The target is a fasciclin domain-containing protein from Halomonas, or possibly one domain of it. Its binding site spans helices rich in charged side chains, along with neighboring loops and strands.

Target sequence: MKAKGLLAAGLLFSASAVCTSAAAAEGDTLWQVIQDDERLTTFATAVEASDLDERMSEEGEMTVFAATQEAFDALPEGRLDDWLSDDKTQHRRLVEVVSYHLVDGAWQPGDSNVVTTLQGTEMSVEEQDGDWQVGNATLVERDIQASNGVIHIIDAVLIPE

The starting design is a helical minibinder of 79 residues: DDNVDREELRREFREALEILKRIALADPKSREAHRFVFEMYMFRIEFKREYPKNKEGHRIVRRYLLMIDEFHAEALAAQ

Predicted complex (target, then binder):
Amino acid sequence: MKAKGLLAAGLLFSASAVCTSAAAAEGDTLWQVIQDDERLTTFATAVEASDLDERMSEEGEMTVFAATQEAFDALPEGRLDDWLSDDKTQHRRLVEVVSYHLVDGAWQPGDSNVVTTLQGTEMSVEEQDGDWQVGNATLVERDIQASNGVIHIIDAVLIPE
Amino acid sequence: DDNVDREELRREFREALEILKRIALADPKSREAHRFVFEMYMFRIEFKREYPKNKEGHRIVRRYLLMIDEFHAEALAAQ
Repeated sequence: MKAKGLLAAGLLFSASAVCTSAAAAEGDTLWQVIQDDERLTTFATAVEASDLDERMSEEGEMTVFAATQEAFDALPEGRLDDWLSDDKTQHRRLVEVVSYHLVDGAWQPGDSNVVTTLQGTEMSVEEQDGDWQVGNATLVERDIQASNGVIHIIDAVLIPE
Repeated sequence: DDNVDREELRREFREALEILKRIALADPKSREAHRFVFEMYMFRIEFKREYPKNKEGHRIVRRYLLMIDEFHAEALAAQ
């Protein structure tokens, strides 16, 4: 069943009504919403430096757990500067960290207690004492809609193992 | 940018796709399968960084990455 849908979706990517439907779907892409939110300036810089901004502008529904400025300020001193450096190992680490904030498909509180991130490993997403915990972070604002997905704002940077 | 052997690049990606097929047929939900797909995304990112002006190389890599991602997604949906 879904294999047939995958082939049809593949055909729709090239020149079809999917592109027209996306334009008619109203509103900004995930990348546009993130770029325009002043709370997310450093997160946007990290996404762009990791070259994942194109992925957030493409069709294909995605969930973004976007960390605030305060979340980045809580990182050990120099950590972000190292990730943004020209060093290949540091750059690879940045890509892994940013990808850990991304999940294919739409996720909303209540859907599941575990998600597999684009980085390829699992992350817990569960309610505790009235708050939603995403890994070690708390969900601060939920269900920000974009044309190609949903954004949830979190209060800590998610670090894969 | 013109120093990239395009046929070698295609050959390497065809081999990568065959590896993914074996891993995904065994268990598409495994960490190994998901990490393999991520490593292909990583390869694309590193390729664009090393060869920023090689538009044909970028197109080849993007095309094969889409095939890899679609195969993994299809294998997951068939579960």

Every structure and every verdict on binding here comes from computation, with no experiment behind it. Each mutant alters the binder and is compared with the reference, the best design so far, which is initially this one.

What happens on changing arginine 35 to leucine and glutamate 70 to lysine? The pair is predicted to diminish binding sharply. In the reference, Arg35 on helix 2 forms a salt bridge with target Glu96 and a hydrogen bond to the backbone of target Gln119, neither possible for a leucine side chain. Binder Glu70 has no stable contact, so position 35 is the likelier cause, though the mutant cannot be placed reliably.

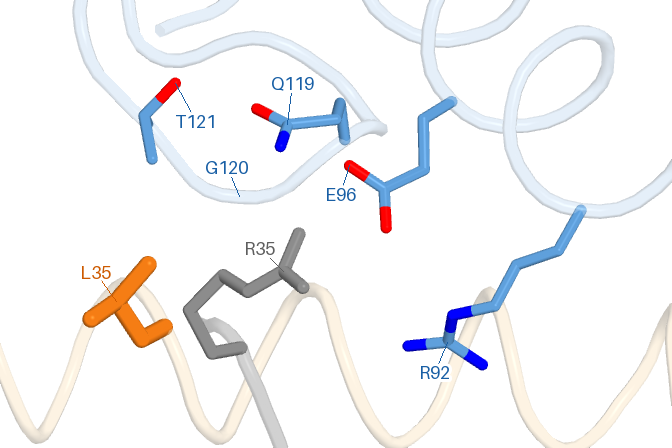
Arginine 35 to leucine is overlaid on the reference pose near target Glu96 and Gln119, with the old side chain gray, the new orange and target residues blue. Only one of the repeated predictions is pictured each time, with dashes for its possible hydrogen bonds; a bond that most other predictions lack is treated as absent in the text.

How about glutamate 39 to glycine with glutamate 70 to tryptophan? This mutant scores far below the reference and has no dependable pose. Glycine removes the salt bridge from binder Glu39 to target Arg92 and may loosen helix 2, although the tryptophan could also contribute.

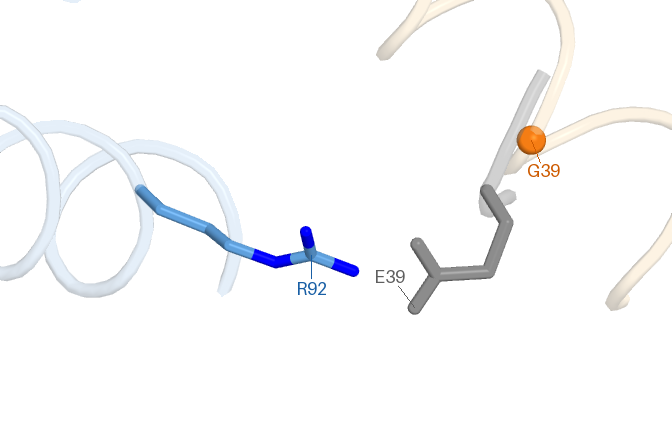
Glutamate 39 to glycine appears beside target Arg92.

What follows from tyrosine 41 to glutamine and aspartate 69 to arginine? The mutant comes out ahead in the prediction and becomes the reference, carrying both mutations forward. The pose shifts, and binder position 41 goes from grazing target Arg55 to grazing target Leu52. On helix 3, where Asp69 has no regular partner, Arg69 forms a salt bridge with target Glu58 and rests against target Arg55 despite their like charges. That longer, positive side chain plausibly helps, but neither mutation is tested alone.

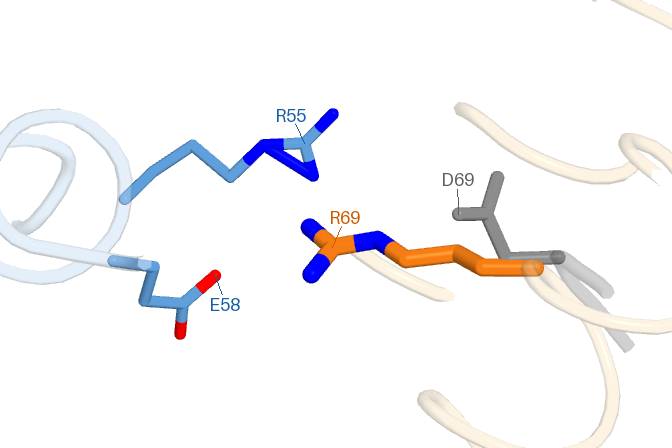
Aspartate 69 to arginine is shown with target Arg55 and Glu58.

How do phenylalanine 38 to arginine and arginine 62 to tyrosine fare? They come out far behind in the prediction, with no trustworthy placement. Binder Phe38 nestles against target Val95, Glu96, Ser99 and Gln119, where a charge may be costly to bury. Tyrosine also cannot reproduce the salt bridges from binder Arg62 to target Glu54 and Glu58.

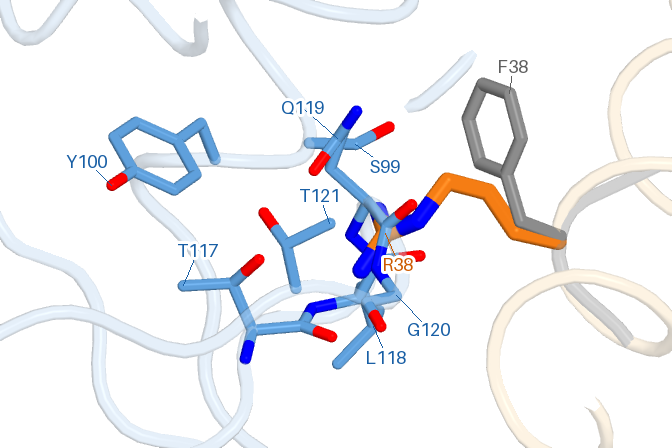
Phenylalanine 38 to arginine is overlaid on the reference pose near target Ser99, Leu118 and Gln119.

What if arginine 35 to leucine accompanies glutamate 39 to tryptophan? The mutant scores below the reference. In a shifted pose, binder Leu35 retains only the contact with target Gly120, while binder Trp39 skims target Arg92 and Glu96. Both original salt bridges disappear, and a new one between binder Glu46 and target Arg92 apparently fails to compensate.

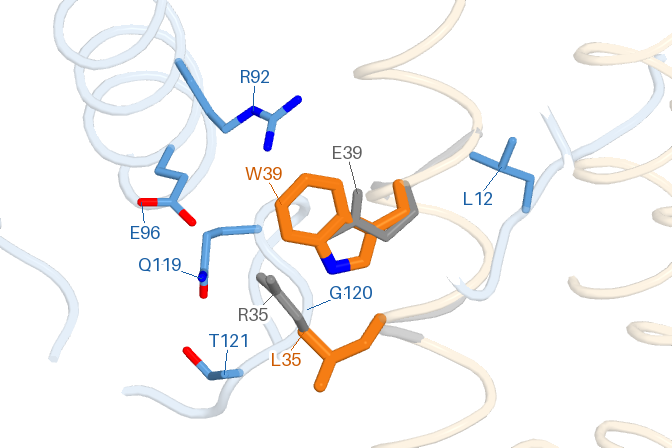
Arginine 35 to leucine and glutamate 39 to tryptophan appear near target Arg92, Glu96 and Gly120, with the old binder superimposed on the new pose.

Where do phenylalanine 38 to tyrosine and arginine 44 to isoleucine lead? Predicted binding is about unchanged, and the reference stays. Binder Tyr38 keeps much of the ring's packing and adds a hydrogen bond to the backbone of target Glu96. Binder Ile44 gives up the salt bridge to target Glu54, while target Arg92 pairs with binder Glu46 and no longer lies close to binder Arg35. Gains and losses may cancel.

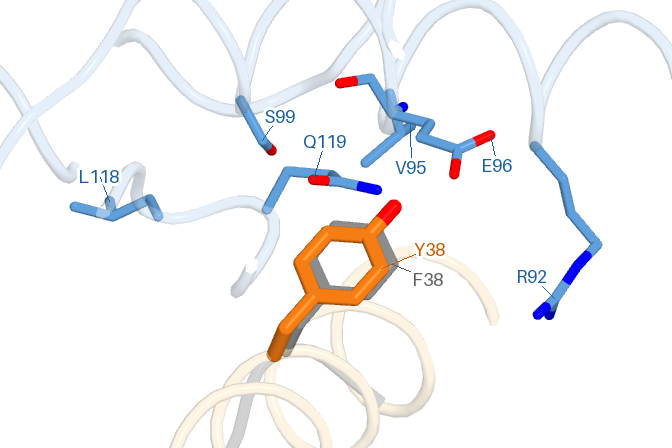
Phenylalanine 38 to tyrosine is shown among target Glu96, Ser99, Leu118 and Gln119.

What is the effect of arginine 31 to leucine with histidine 58 to tyrosine? They are predicted to diminish binding greatly. Binder Leu31 lies against target Thr121 and Glu122, replacing glancing contacts. Binder position 58, previously unengaged, hydrogen bonds to target Glu54, and binder Arg44 gains a hydrogen bond to the backbone of target Asp51. These added contacts do not explain the drop.

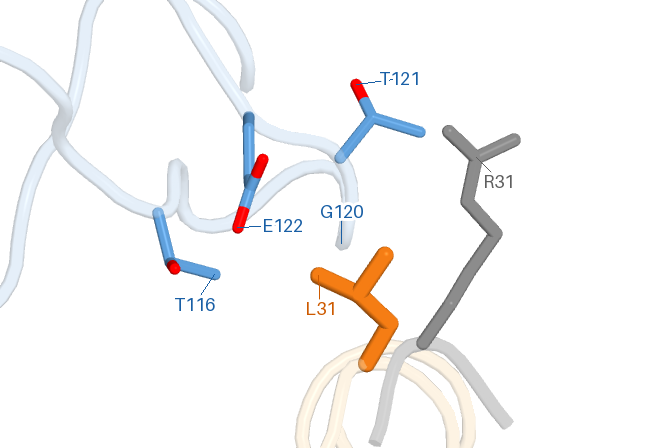
Arginine 31 to leucine appears beside target Thr121 and Glu122.

And arginine 31 to tyrosine with arginine 49 to leucine? This mutant scores far below the reference, and its position on the target is uncertain. Binder Arg31 only brushes the target, whereas binder Arg49 leans on target His91 and hydrogen bonds to it. Losing that polar contact may matter, though position 31 cannot be ruled out.

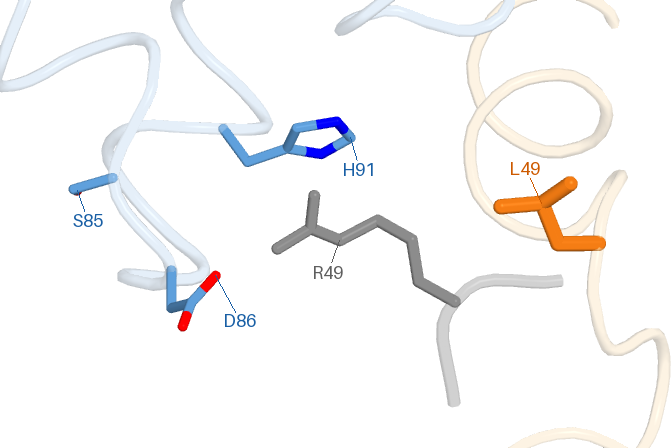
Arginine 49 to leucine is overlaid on the reference pose near target Asp86 and His91.

How does isoleucine 45 to valine with glutamate 46 to lysine compare? It falls far behind in the prediction, without a reliable pose. Binder Ile45 touches target Asp51 and Val95, which the shorter valine may struggle to reach. Binder Glu46 sits at the fringe of target Lys88 and Arg92, where lysine could be repelled.

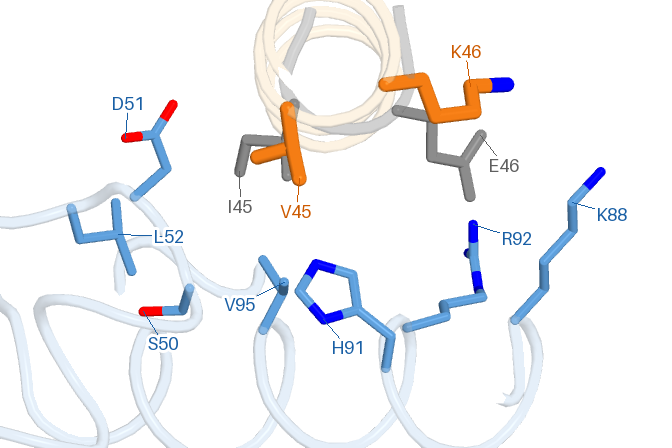
Isoleucine 45 to valine and glutamate 46 to lysine are shown with target Asp51, Lys88, Arg92 and Val95.

What comes of histidine 34 to leucine and isoleucine 45 to tyrosine? The pair is predicted to diminish binding steeply, and no convincing complex emerges. Leucine may fit poorly where binder His34 meets target Thr116 and Gly120, and tyrosine may be too bulky for the space beside target Asp51 and Val95.

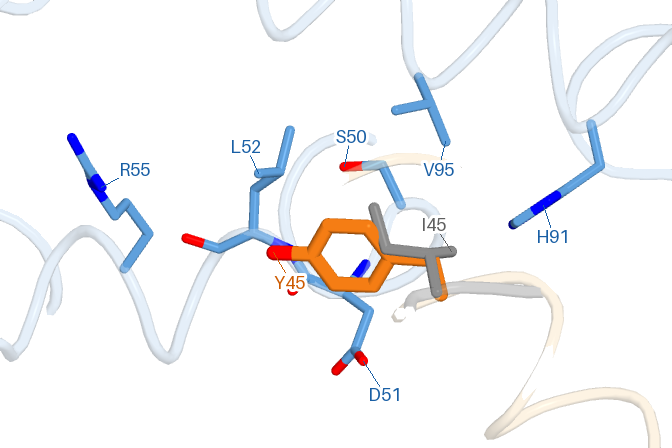
Isoleucine 45 to tyrosine is overlaid on the reference pose near target Asp51, Leu52 and Val95.

What about glutamate 39 to glutamine and lysine 48 to glutamate? The mutant scores far below the reference and lacks a settled pose. Glutamine removes the charge that pairs with target Arg92. Binder Lys48 forms salt bridges with target Asp51 and Glu54, so glutamate there probably turns attraction into repulsion.

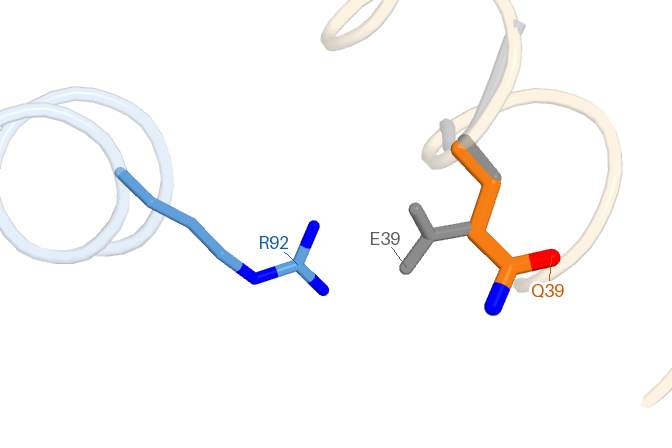
Glutamate 39 to glutamine is overlaid on the reference pose beside target Arg92.

How does the design respond to methionine 42 to valine and arginine 44 to tyrosine? These mutations are predicted to boost binding, and both pass into the new reference. Binder Val42 keeps methionine's contact with target Arg92 but loses target Val95. Binder Tyr44 trades a salt bridge with target Glu54 for a hydrogen bond and packing against the same residue. A ring tipped with a hydroxyl may suit that spot, although the valine could share the credit.

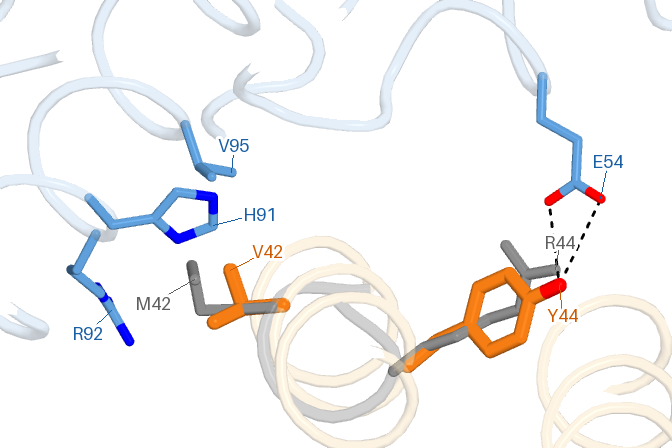
Methionine 42 to valine and arginine 44 to tyrosine appear with target Glu54, Arg92 and Val95.

What if phenylalanine 38 to tyrosine comes with lysine 48 to glycine? The mutant comes out far behind in the prediction. Binder Gly48 loses the bridges to target Asp51 and Glu54, the pose shifts, and binder Tyr38 leaves the ring's usual patch, merely grazing target Arg92. Binder Arg35 and Glu39 lose their salt bridges too. Since Tyr38 is tolerated in an earlier mutant, suspicion falls mainly on the glycine.

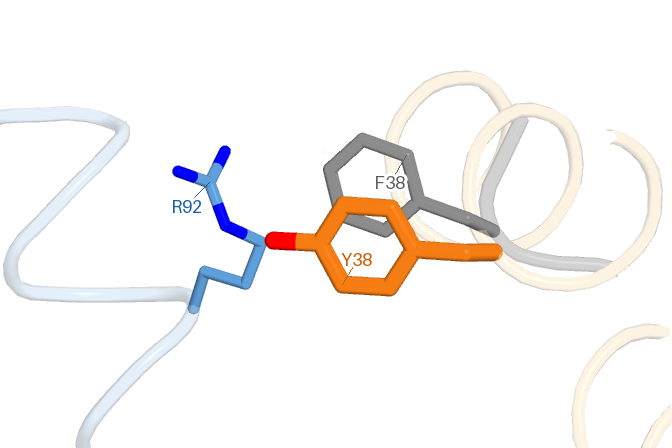
Phenylalanine 38 to tyrosine appears near target Arg92, with the old binder superimposed on the new pose.

Where do arginine 31 to glutamine and arginine 62 to lysine leave the design? It scores about level with the reference, which is retained. Although the pose shifts, binder Gln31 still touches target Thr121, and binder Lys62 preserves the salt bridges with target Glu54 and Glu58. Either positive side chain seems to serve there.

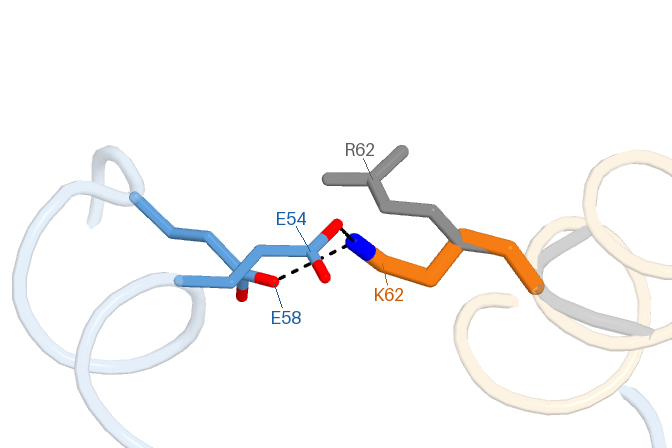
Arginine 62 to lysine appears near target Glu54 and Glu58, with the old binder superimposed on the new pose.

What do lysine 48 to asparagine and arginine 49 to alanine do? They are predicted to diminish binding severely, leaving the placement uncertain. Neutral asparagine cannot form lysine's salt bridges with target Asp51 and Glu54, and alanine is probably too short to replace arginine against target His91.

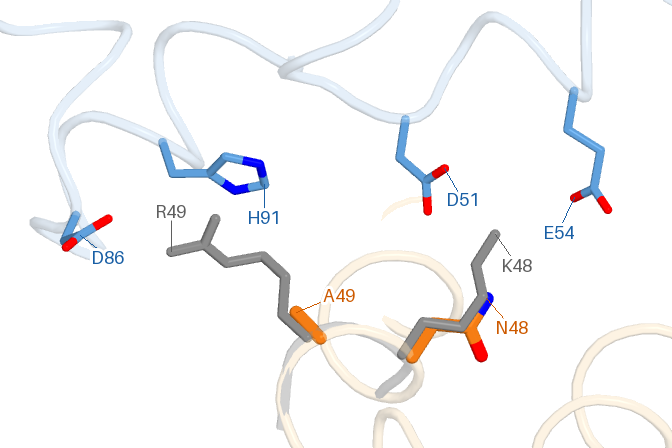
Lysine 48 to asparagine and arginine 49 to alanine are overlaid on the reference pose near target Asp51, Glu54 and His91.

How do phenylalanine 38 to leucine and arginine 62 to glycine turn out? The mutant scores far below the reference, with no credible pose. Leucine is hydrophobic but may not cover the patch around target Val95 and Leu118 as a flat ring does. Glycine forfeits the bridges to target Glu54 and Glu58 and may destabilize helix 3.

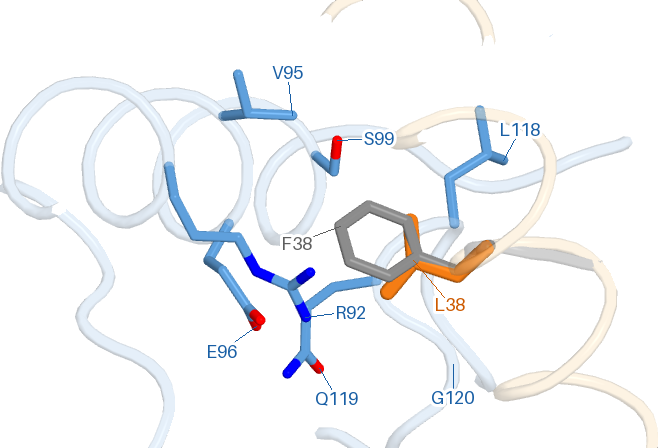
Phenylalanine 38 to leucine is overlaid on the reference pose near target Val95, Ser99 and Leu118.

The best design overall combines tyrosine 41 to glutamine, methionine 42 to valine, arginine 44 to tyrosine and aspartate 69 to arginine. It scores far above the start, and its interface is confidently predicted.

Final sequence: DDNVDREELRREFREALEILKRIALADPKSREAHRFVFEMQVFYIEFKREYPKNKEGHRIVRRYLLMIREFHAEALAAQ

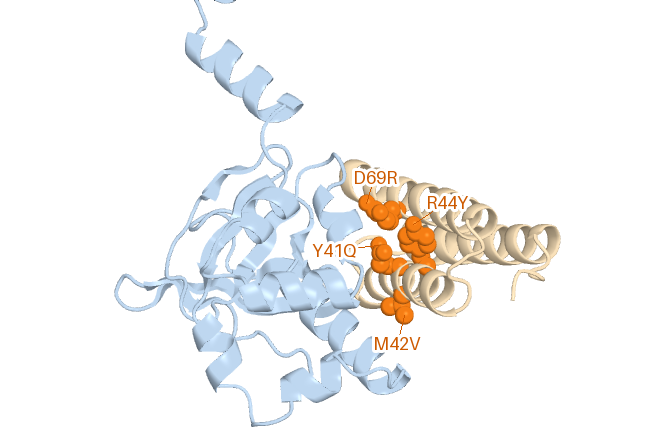
The whole final complex shows the target in pale blue and the binder in pale orange, with side chains that differ from the start as orange spheres.

Against this target, the predictions favor a binder whose helix 2 flanks a hydrophobic center with complementary charges. That center is an aromatic ring at 38, near target Val95 and Leu118, and isoleucine at 45. Around it, binder Arg35 pairs with target Glu96, binder Glu39 with target Arg92, and binder Lys48 with target Asp51 and Glu54. Binder His34, Gln41, Val42 and Arg49 add packing, and Tyr44 offers a hydrogen bond. On helix 3, arginine or lysine at 62 and arginine at 69 suit the acidic stretch around target Glu58.

Because the mutations come in pairs, these individual preferences remain inferences. The predictions disfavor removing or reversing the paired charges, giving up the ring at 38, resizing residue 45, placing a positive charge at 46 and putting glycine at contact positions in the helices.